# Mutations in a minibinder against a bacterial methylated-DNA--protein-cysteine methyltransferase

Target methyltransferase: MYYFKLTVTPVGELKLVASERGLAGILWENDDPHRTRFLPQTRDDDHPILVETARQLGEYFAGARRGFELPLDFAGTDFQKKVWQALVAIPFGETRSYSQIAREIGHPLAVRAVGAANGRNPLSIVAPCHRVIGANGKLTGFAGGLTVKAFLLALETSQPLPQPGEQGAQGRAGGAVMQAD

Starting binder: MTDEEKLEILRKFVAGQQGYMEENKDNLTLEEMTKVLSKKFKELKKKIDKQMEEDAEREKRNN

Folding the sequences together gives this model.
Amino acid sequence: MYYFKLTVTPVGELKLVASERGLAGILWENDDPHRTRFLPQTRDDDHPILVETARQLGEYFAGARRGFELPLDFAGTDFQKKVWQALVAIPFGETRSYSQIAREIGHPLAVRAVGAANGRNPLSIVAPCHRVIGANGKLTGFAGGLTVKAFLLALETSQPLPQPGEQGAQGRAGGAVMQAD
Amino acid sequence: MTDEEKLEILRKFVAGQQGYMEENKDNLTLEEMTKVLSKKFKELKKKIDKQMEEDAEREKRNN
């Protein structure tokens, strides 16, 4: 049995899905219904995992949170789970190439398979598939669309414009941030 | 539209949203500000996506 909650974010309305074990999905407003399957499901706006997920997402988009502290329930093949676990490990503001992920999970020749698994990531944002880009810095496949991917990268790599008397501690941008401007 | 151009547009948009939030944090809730930001992003995304579709159509004709 799955439970869901809808939540508004700056990038649109997201569908949050929980199982008995944890957060199972974060789905885009225009998500392909065949990309993930969470059935049977019922709406539960007060589900503790979903309420906490929405709270942490609000903090993330507001610049007050860089990482998520949520129980995750990845459903997929062993290979997919290795990829998705590697995504969770990518720090806020950093990016990885698909070949770097392939090497990190012990499958250095499986770059295309890593890309396919990245595109089937059921936990958008929390497992940050948007932080995986092409070796030449090219943005490629993302379930929420390339414009949303670019927004998330911009959010994570942006420095606040200088403000008189204020110096915001924007979430840490890692040293491997794409600098393609 | 290149990926670099898209990122530059969205970097400016993110900076504008951060300014909007700072200007309104004492008068609006995070939920209220998020609804405004979501609407603004939806409008920008529609323009960017349309430009990308037009660019792809032009490339098909030129190939």
């Amino acid at each position: 049995m799955y439970y869901f909650k809808l939540t508004v974010t700056p990038v649109g309305e997201l569908k949050l899905v929980a199982s008995e074990r944890g957060l199972a999905g974060i789905l885009w407003e225009n998500d392909d219904p065949h990309r993930t399957r969470f059935l049977p499901q019922t709406r539960d706006d007060d589900h503790p995992i979903l309420v906490e997920t929405a709270r942490q997402l609000g903090e993330y988009f507001a610049g007050a949170r860089r990482g998520f502290e949520l129980p995750l329930d990845f459903a997929g093949t062993d290979f997919q789970k290795k990829v998705w676990q590697a995504l969770v490990a990518i720090p806020f503001g950093e990016t990885r190439s698909y070949s770097q992920i392939a090497r990190e999970i012990g499958h250095p020749l499986a770059v295309r398979a890593v890309g396919a698994a990245n595109g089937r990531n059921p936990l958008s944002i929390v497992a940050p598939c948007h932080r995986v880009i092409g070796a030449n810095g090219k943005l490629t496949g993302f379930a929420g669309g390339l414009t949303v991917k670019a927004f998330l990268l911009a959010l994570e790599t942006s420095q606040p414009l200088p403000q008189p008397g204020e110096q915001g501690a924007q979430g840490r941008a890692g040293g491997a941030v794409m600098q393609a401007d | 539209m290149t990926d670099e151009e898209k990122l530059e547009i969205l970097r400016k948009f993110v900076a504008g949203q951060q300014g909007y939030m700072e200007e309104n944090k004492d008068n609006l809730t995070l939920e209220e500000m998020t609804k405004v930001l979501s609407k603004k992003f939806k409008e920008l995304k529609k323009k960017i996506d349309k430009q990308m579709e037009e660019d792809a159509e032009r490339e098909k004709r030129n190939n």

All structures and binding outcomes described here were computed, not measured.

## The two binder helices

Step 1 changed E to M at position 4 and V to L at position 14. Binder E4 had no stable contact, while V14 lay against target F151, A154 and L155. In summary, the prediction was a setback, leaving the starting design as the incumbent. L14 kept those partners and binder L7 gained target A154, but binder M21 and L30 lost target A62 and G58. The larger leucine may have tilted the binder.

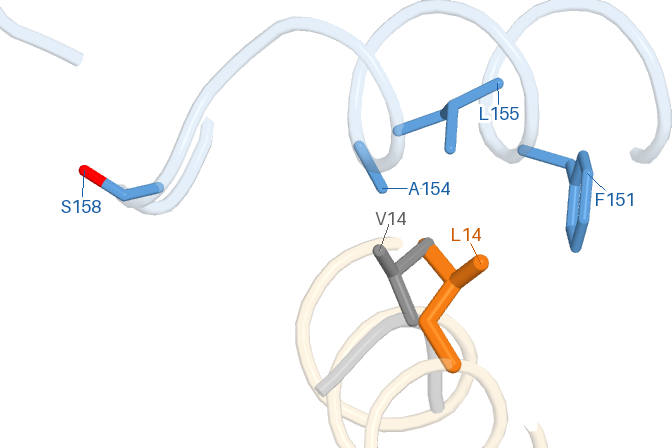
V to L at position 14 (old side chain gray, new orange), with target F151, A154 and L155 (blue). Each close-up shows one of several predicted models, with close polar atoms joined by dashes; only those that persist from model to model count as bonds in the text.

Step 2 changed L to Y at position 10, E to D at 22 and K to W at 45. L10 had touched target T147, A150 and F151, K45 target T147 and V148, and E22 nothing consistently. With these swaps, the binder ended up far weaker in prediction. No reliable pose emerged, possibly because the aromatic rings crowded the target helix.

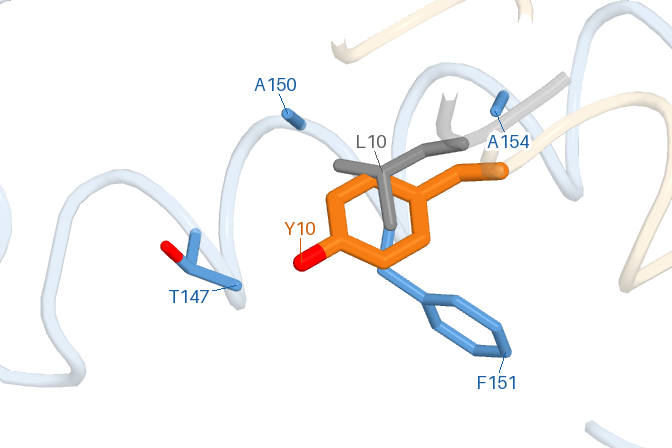
L to Y at position 10, with target T147, A150 and F151.

Step 3 changed S to A at position 38, where serine had touched target P10 and hydrogen-bonded to the target T9 backbone. The expected result was improved binding, and this design became the incumbent. A38 retained only the P10 contact. Alanine's helix preference and easier burial may have outweighed the lost bond.

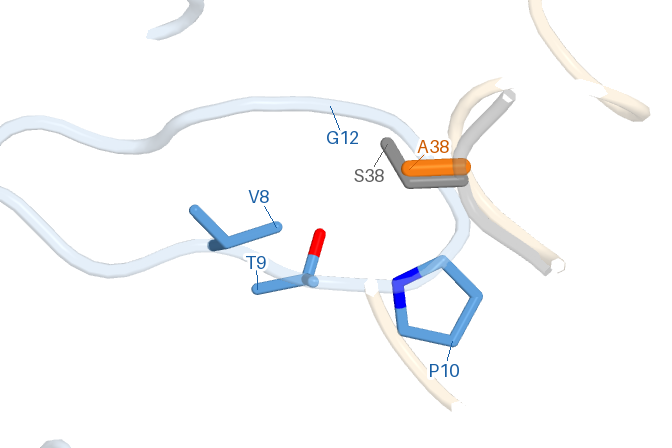
S to A at position 38, with target T9 and P10.

## The hydrophobic center and its margins

Step 4 changed M to D at position 21 and F to W at 41. M21 had touched target A62, and F41 target V11, T147, V148 and F151. Predicted affinity stood far below the incumbent's. The binder could not be placed reliably; either charge beside A62 or excess bulk at 41 could have been responsible.

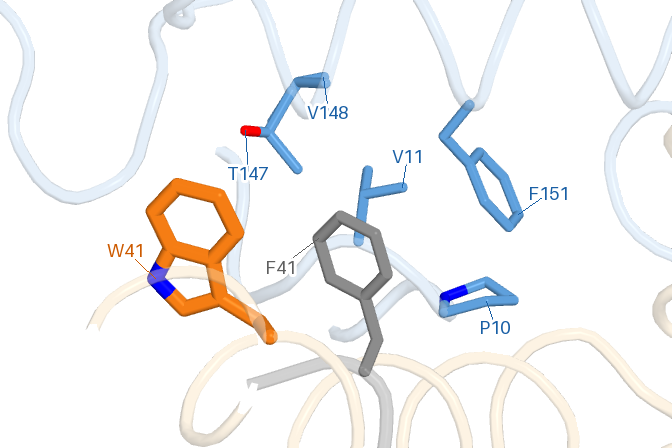
F to W at position 41, overlaid on the earlier pose, with target V11, V148 and F151.

Step 5 changed L to A at position 7, V to E at 14 and L to V at 30. L7 had touched target A150, V14 target F151, A154 and L155, and L30 target G58. For these mutations, modelled binding was much lower. A7 and V30 lacked stable contacts, and binder D3 lost target L139. E14 gave up A154 and hydrogen-bonded to target S158, probably poor compensation for the lost nonpolar packing.

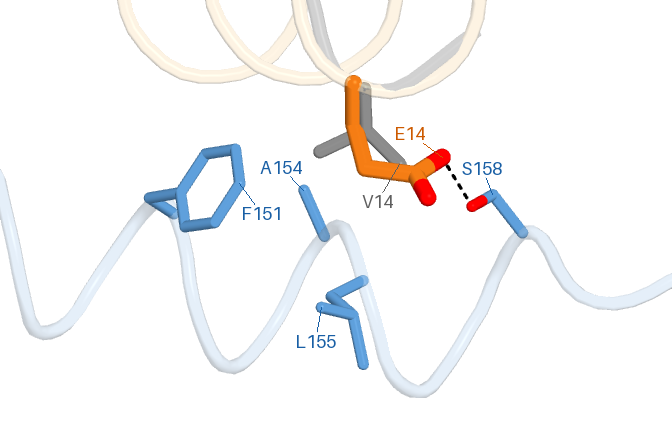
V to E at position 14, with target F151, L155 and S158.

Step 6 changed M to E at position 21 and D to N at 49. M21 had touched target A62, and D49 had hydrogen-bonded to target T147. The computed effect was greatly reduced target engagement. No dependable pose remained. As in step 4, an acid at 21 was a plausible cause, though it was never tested alone.

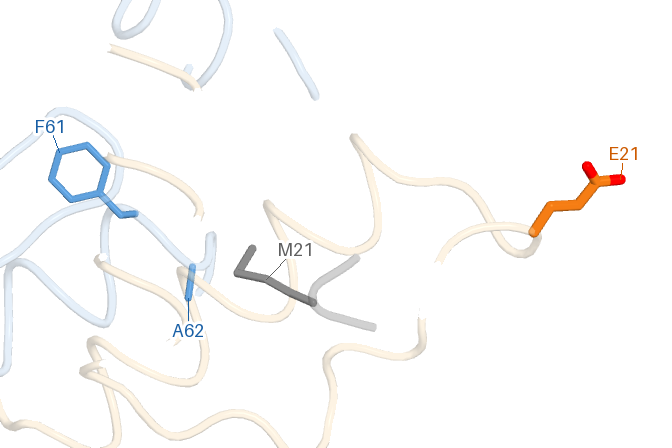
M to E at position 21, overlaid on the earlier pose, with target F61 and A62.

Step 7 changed L to I at position 10 and F to A at 41. L10 had touched target A150 and F151, while F41 had bridged target V11 and the helix carrying F151. Overall, the prediction was a large setback. The pose became uncertain, perhaps because removing the ring left a gap, or because branched isoleucine fitted poorly.

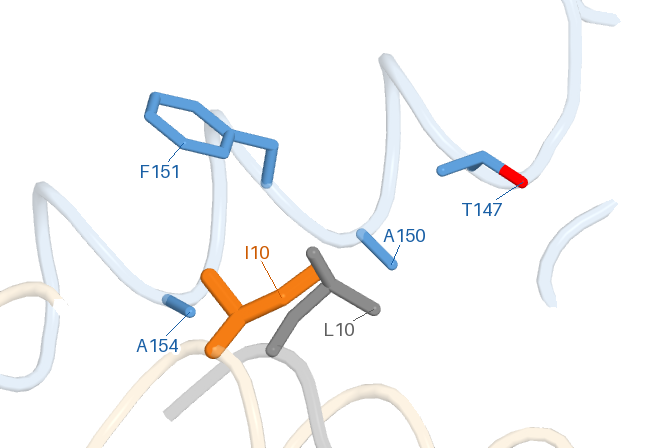
L to I at position 10, with target A150 and F151.

Step 8 changed only L to Q at position 10, replacing the leucine against target A150 and F151. This swap gave a weaker predicted binder. The pose changed, with Q10 now against target P10, suggesting that the original nonpolar site did not suit an amide.

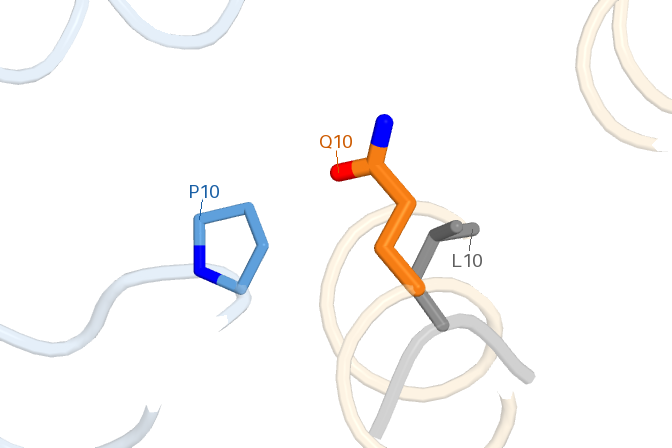
L to Q at position 10, with the old binder overlaid on the new pose beside target P10.

Step 9 changed Q to M at position 17 and Y to F at 20. Q17 had only grazed target P10, F61, F151 and L155, and Y20 had no stable contact. The expected result was a large improvement in binding, and both mutations entered the incumbent. M17 nestled against P10 and F151, while F20 still lacked a partner. Methionine probably filled a hydrophobic gap, although the two mutations were not separated.

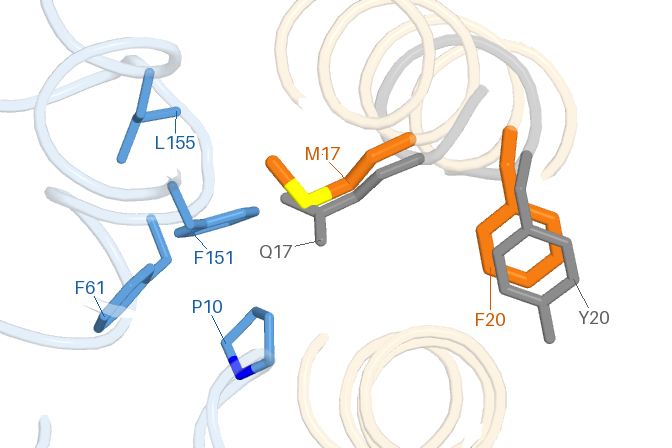
Q to M at position 17 and Y to F at 20, with target P10, F61, F151 and L155.

## The target's L139 loop and adjoining helix

Step 10 changed D to S at position 3 and G to A at both 16 and 19. D3 had touched target L139 and hydrogen-bonded to its backbone; neither glycine had a lasting contact. Predicted affinity stood well below the incumbent's. None of the new residues held a contact, and binder L7 and M52 lost target A150 and L146, respectively. Releasing the loop may have loosened this end of the interface.

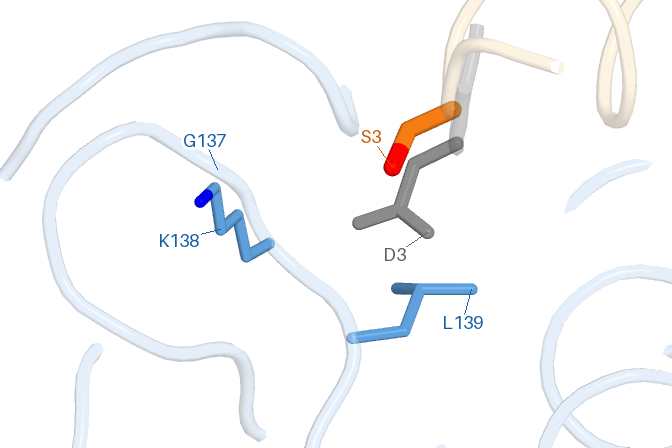
D to S at position 3, with target G137, K138 and L139.

Step 11 changed D to E at position 3, E to A at 22 and F to Y at 41. D3 had held target L139, F41 had touched target V11, V148 and F151, and E22 had no regular partner. For this set, computed binding was much lower. E3 and A22 made no stable contact, and Y41 exchanged V148 for target P10. Binder K6 and L7 moved from target A150 to T147 and A154, respectively, and binder K45 lost V148. The longer acid or the added hydroxyl may have shifted the packing.

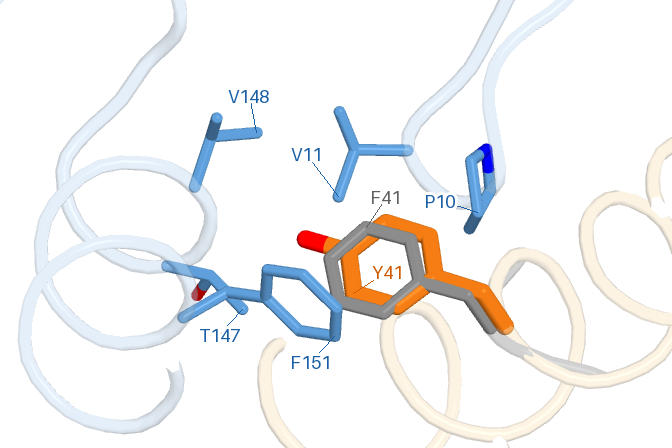
F to Y at position 41, with target P10, V11, V148 and F151.

Step 12 changed K to L at position 6, G to A at 19 and I to V at 48. K6 had touched target A150, I48 target T147, and G19 nothing consistently. The modelled effect was improved engagement, and all three joined the incumbent. L6 covered target L146 as well as A150, V48 kept T147, and binder F41 regained T147. Added hydrophobic contact may have helped, as may helix stabilization by A19, which had no stable target contact.

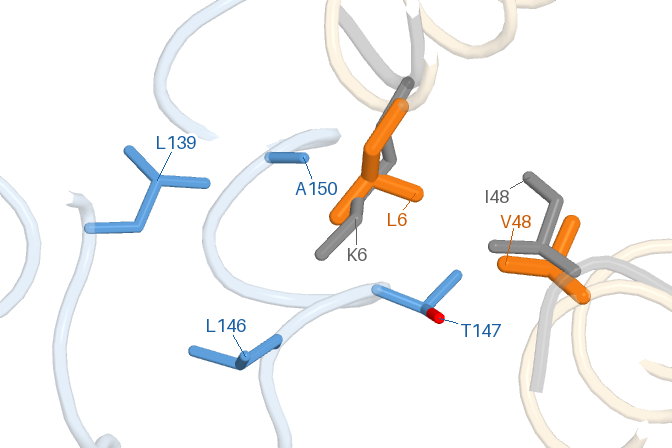
K to L at position 6 and I to V at 48, with target L146, T147 and A150.

## The second binder helix and its neighbors

Step 13 changed only F to A at position 41, removing the ring from target V11, T147, V148 and F151. The prediction amounted to a large setback. A41 reached only target P10, which binder T34 and A38 both lost, although binder L10 gained T147. The ring therefore appeared to be an anchor between the target's loop and helix.

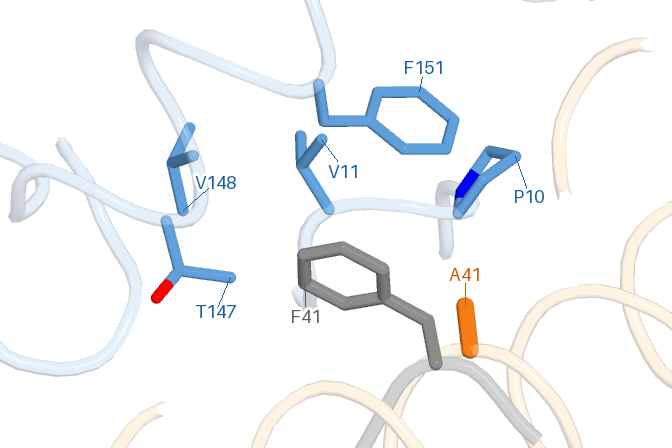
F to A at position 41, with target P10, V11, V148 and F151.

Step 14 changed E to A at position 22, K to M at 45 and D to N at 49. E22 had brushed target L161, K45 had touched target T147 and V148, and D49 had hydrogen-bonded to T147. These swaps left a far weaker predicted binder. A22 had no lasting contact, M45 kept only T147, N49 merely grazed it, and binder V48 lost it. A looser hold around T147 was the likely cause.

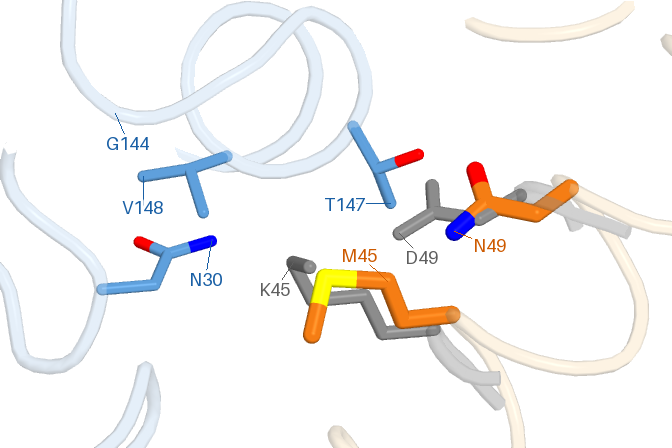
K to M at position 45 and D to N at 49, with target T147 and V148.

Step 15 changed D to Y at position 3 and V to N at 48. D3 had bonded to the target L139 backbone, and V48 had rested on target T147. The expected result was reduced binding. Y3 lay against target G137 and L139 without the hydrogen bond, and N48 scarcely reached T147. The new packing apparently did not repay these losses.

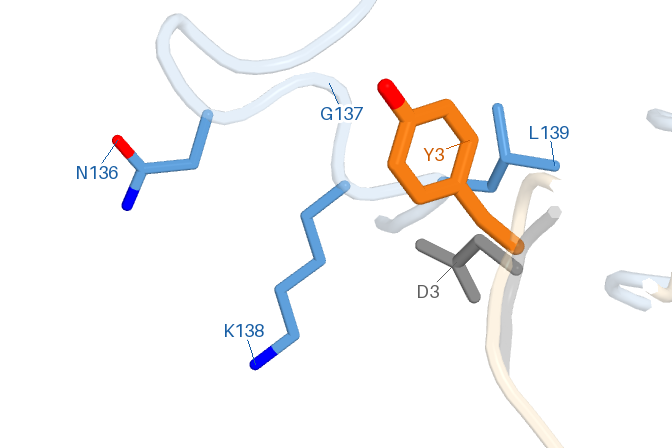
D to Y at position 3, with target G137, K138 and L139.

Step 16 changed L to K at position 7, A to G at 38 and F to L at 41. L7 had touched target A150 and L153, A38 target P10, and F41 target V11, T147, V148 and F151. Computed affinity stood far below the incumbent's. No trustworthy pose remained to explain this; charge on a nonpolar patch, a more flexible helix and a smaller anchor could each have contributed.

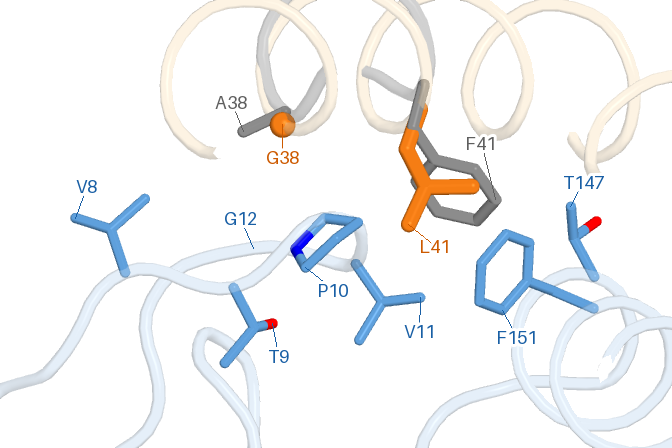
F to L at position 41 and A to G at 38, overlaid on the earlier pose, with target P10, V11 and F151.

## The whole interface

The best design came from step 12 and was predicted to bind far better than the start. It carried the new residues L6, M17, A19, F20, A38 and V48.

Final binder: MTDEELLEILRKFVAGMQAFMEENKDNLTLEEMTKVLAKKFKELKKKVDKQMEEDAEREKRNN

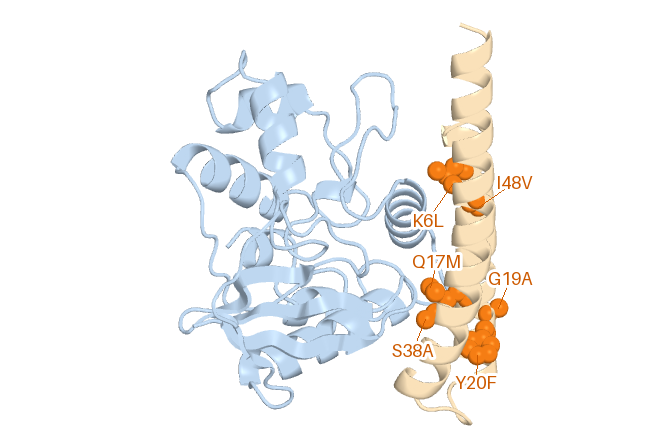
The final complex, with the target pale blue, the binder pale orange and side chains that differ from the start as orange spheres.

The predictions favored a closely fitted hydrophobic face around target F151 and P10, built from binder L10, F13, V14, M17 and F41, with a small alanine at 38. Single mutations supported L10, A38 and F41, whereas other preferences were inferred from combined changes or contacts. Binder L6 and L7 extended the nonpolar surface around target A150, and binder M21, L30 and T34 covered the opposite end.

At the edges, the favored designs kept binder D3 bonded to the target L139 backbone and binder D49 bonded to target T147, with binder K45 and V48 packed alongside. The predictions argued against replacing either aspartate, substituting anything larger or smaller for F41, enlarging positions 10 or 14, and placing polar or charged side chains at binder positions 7, 10, 14, 21 or 48.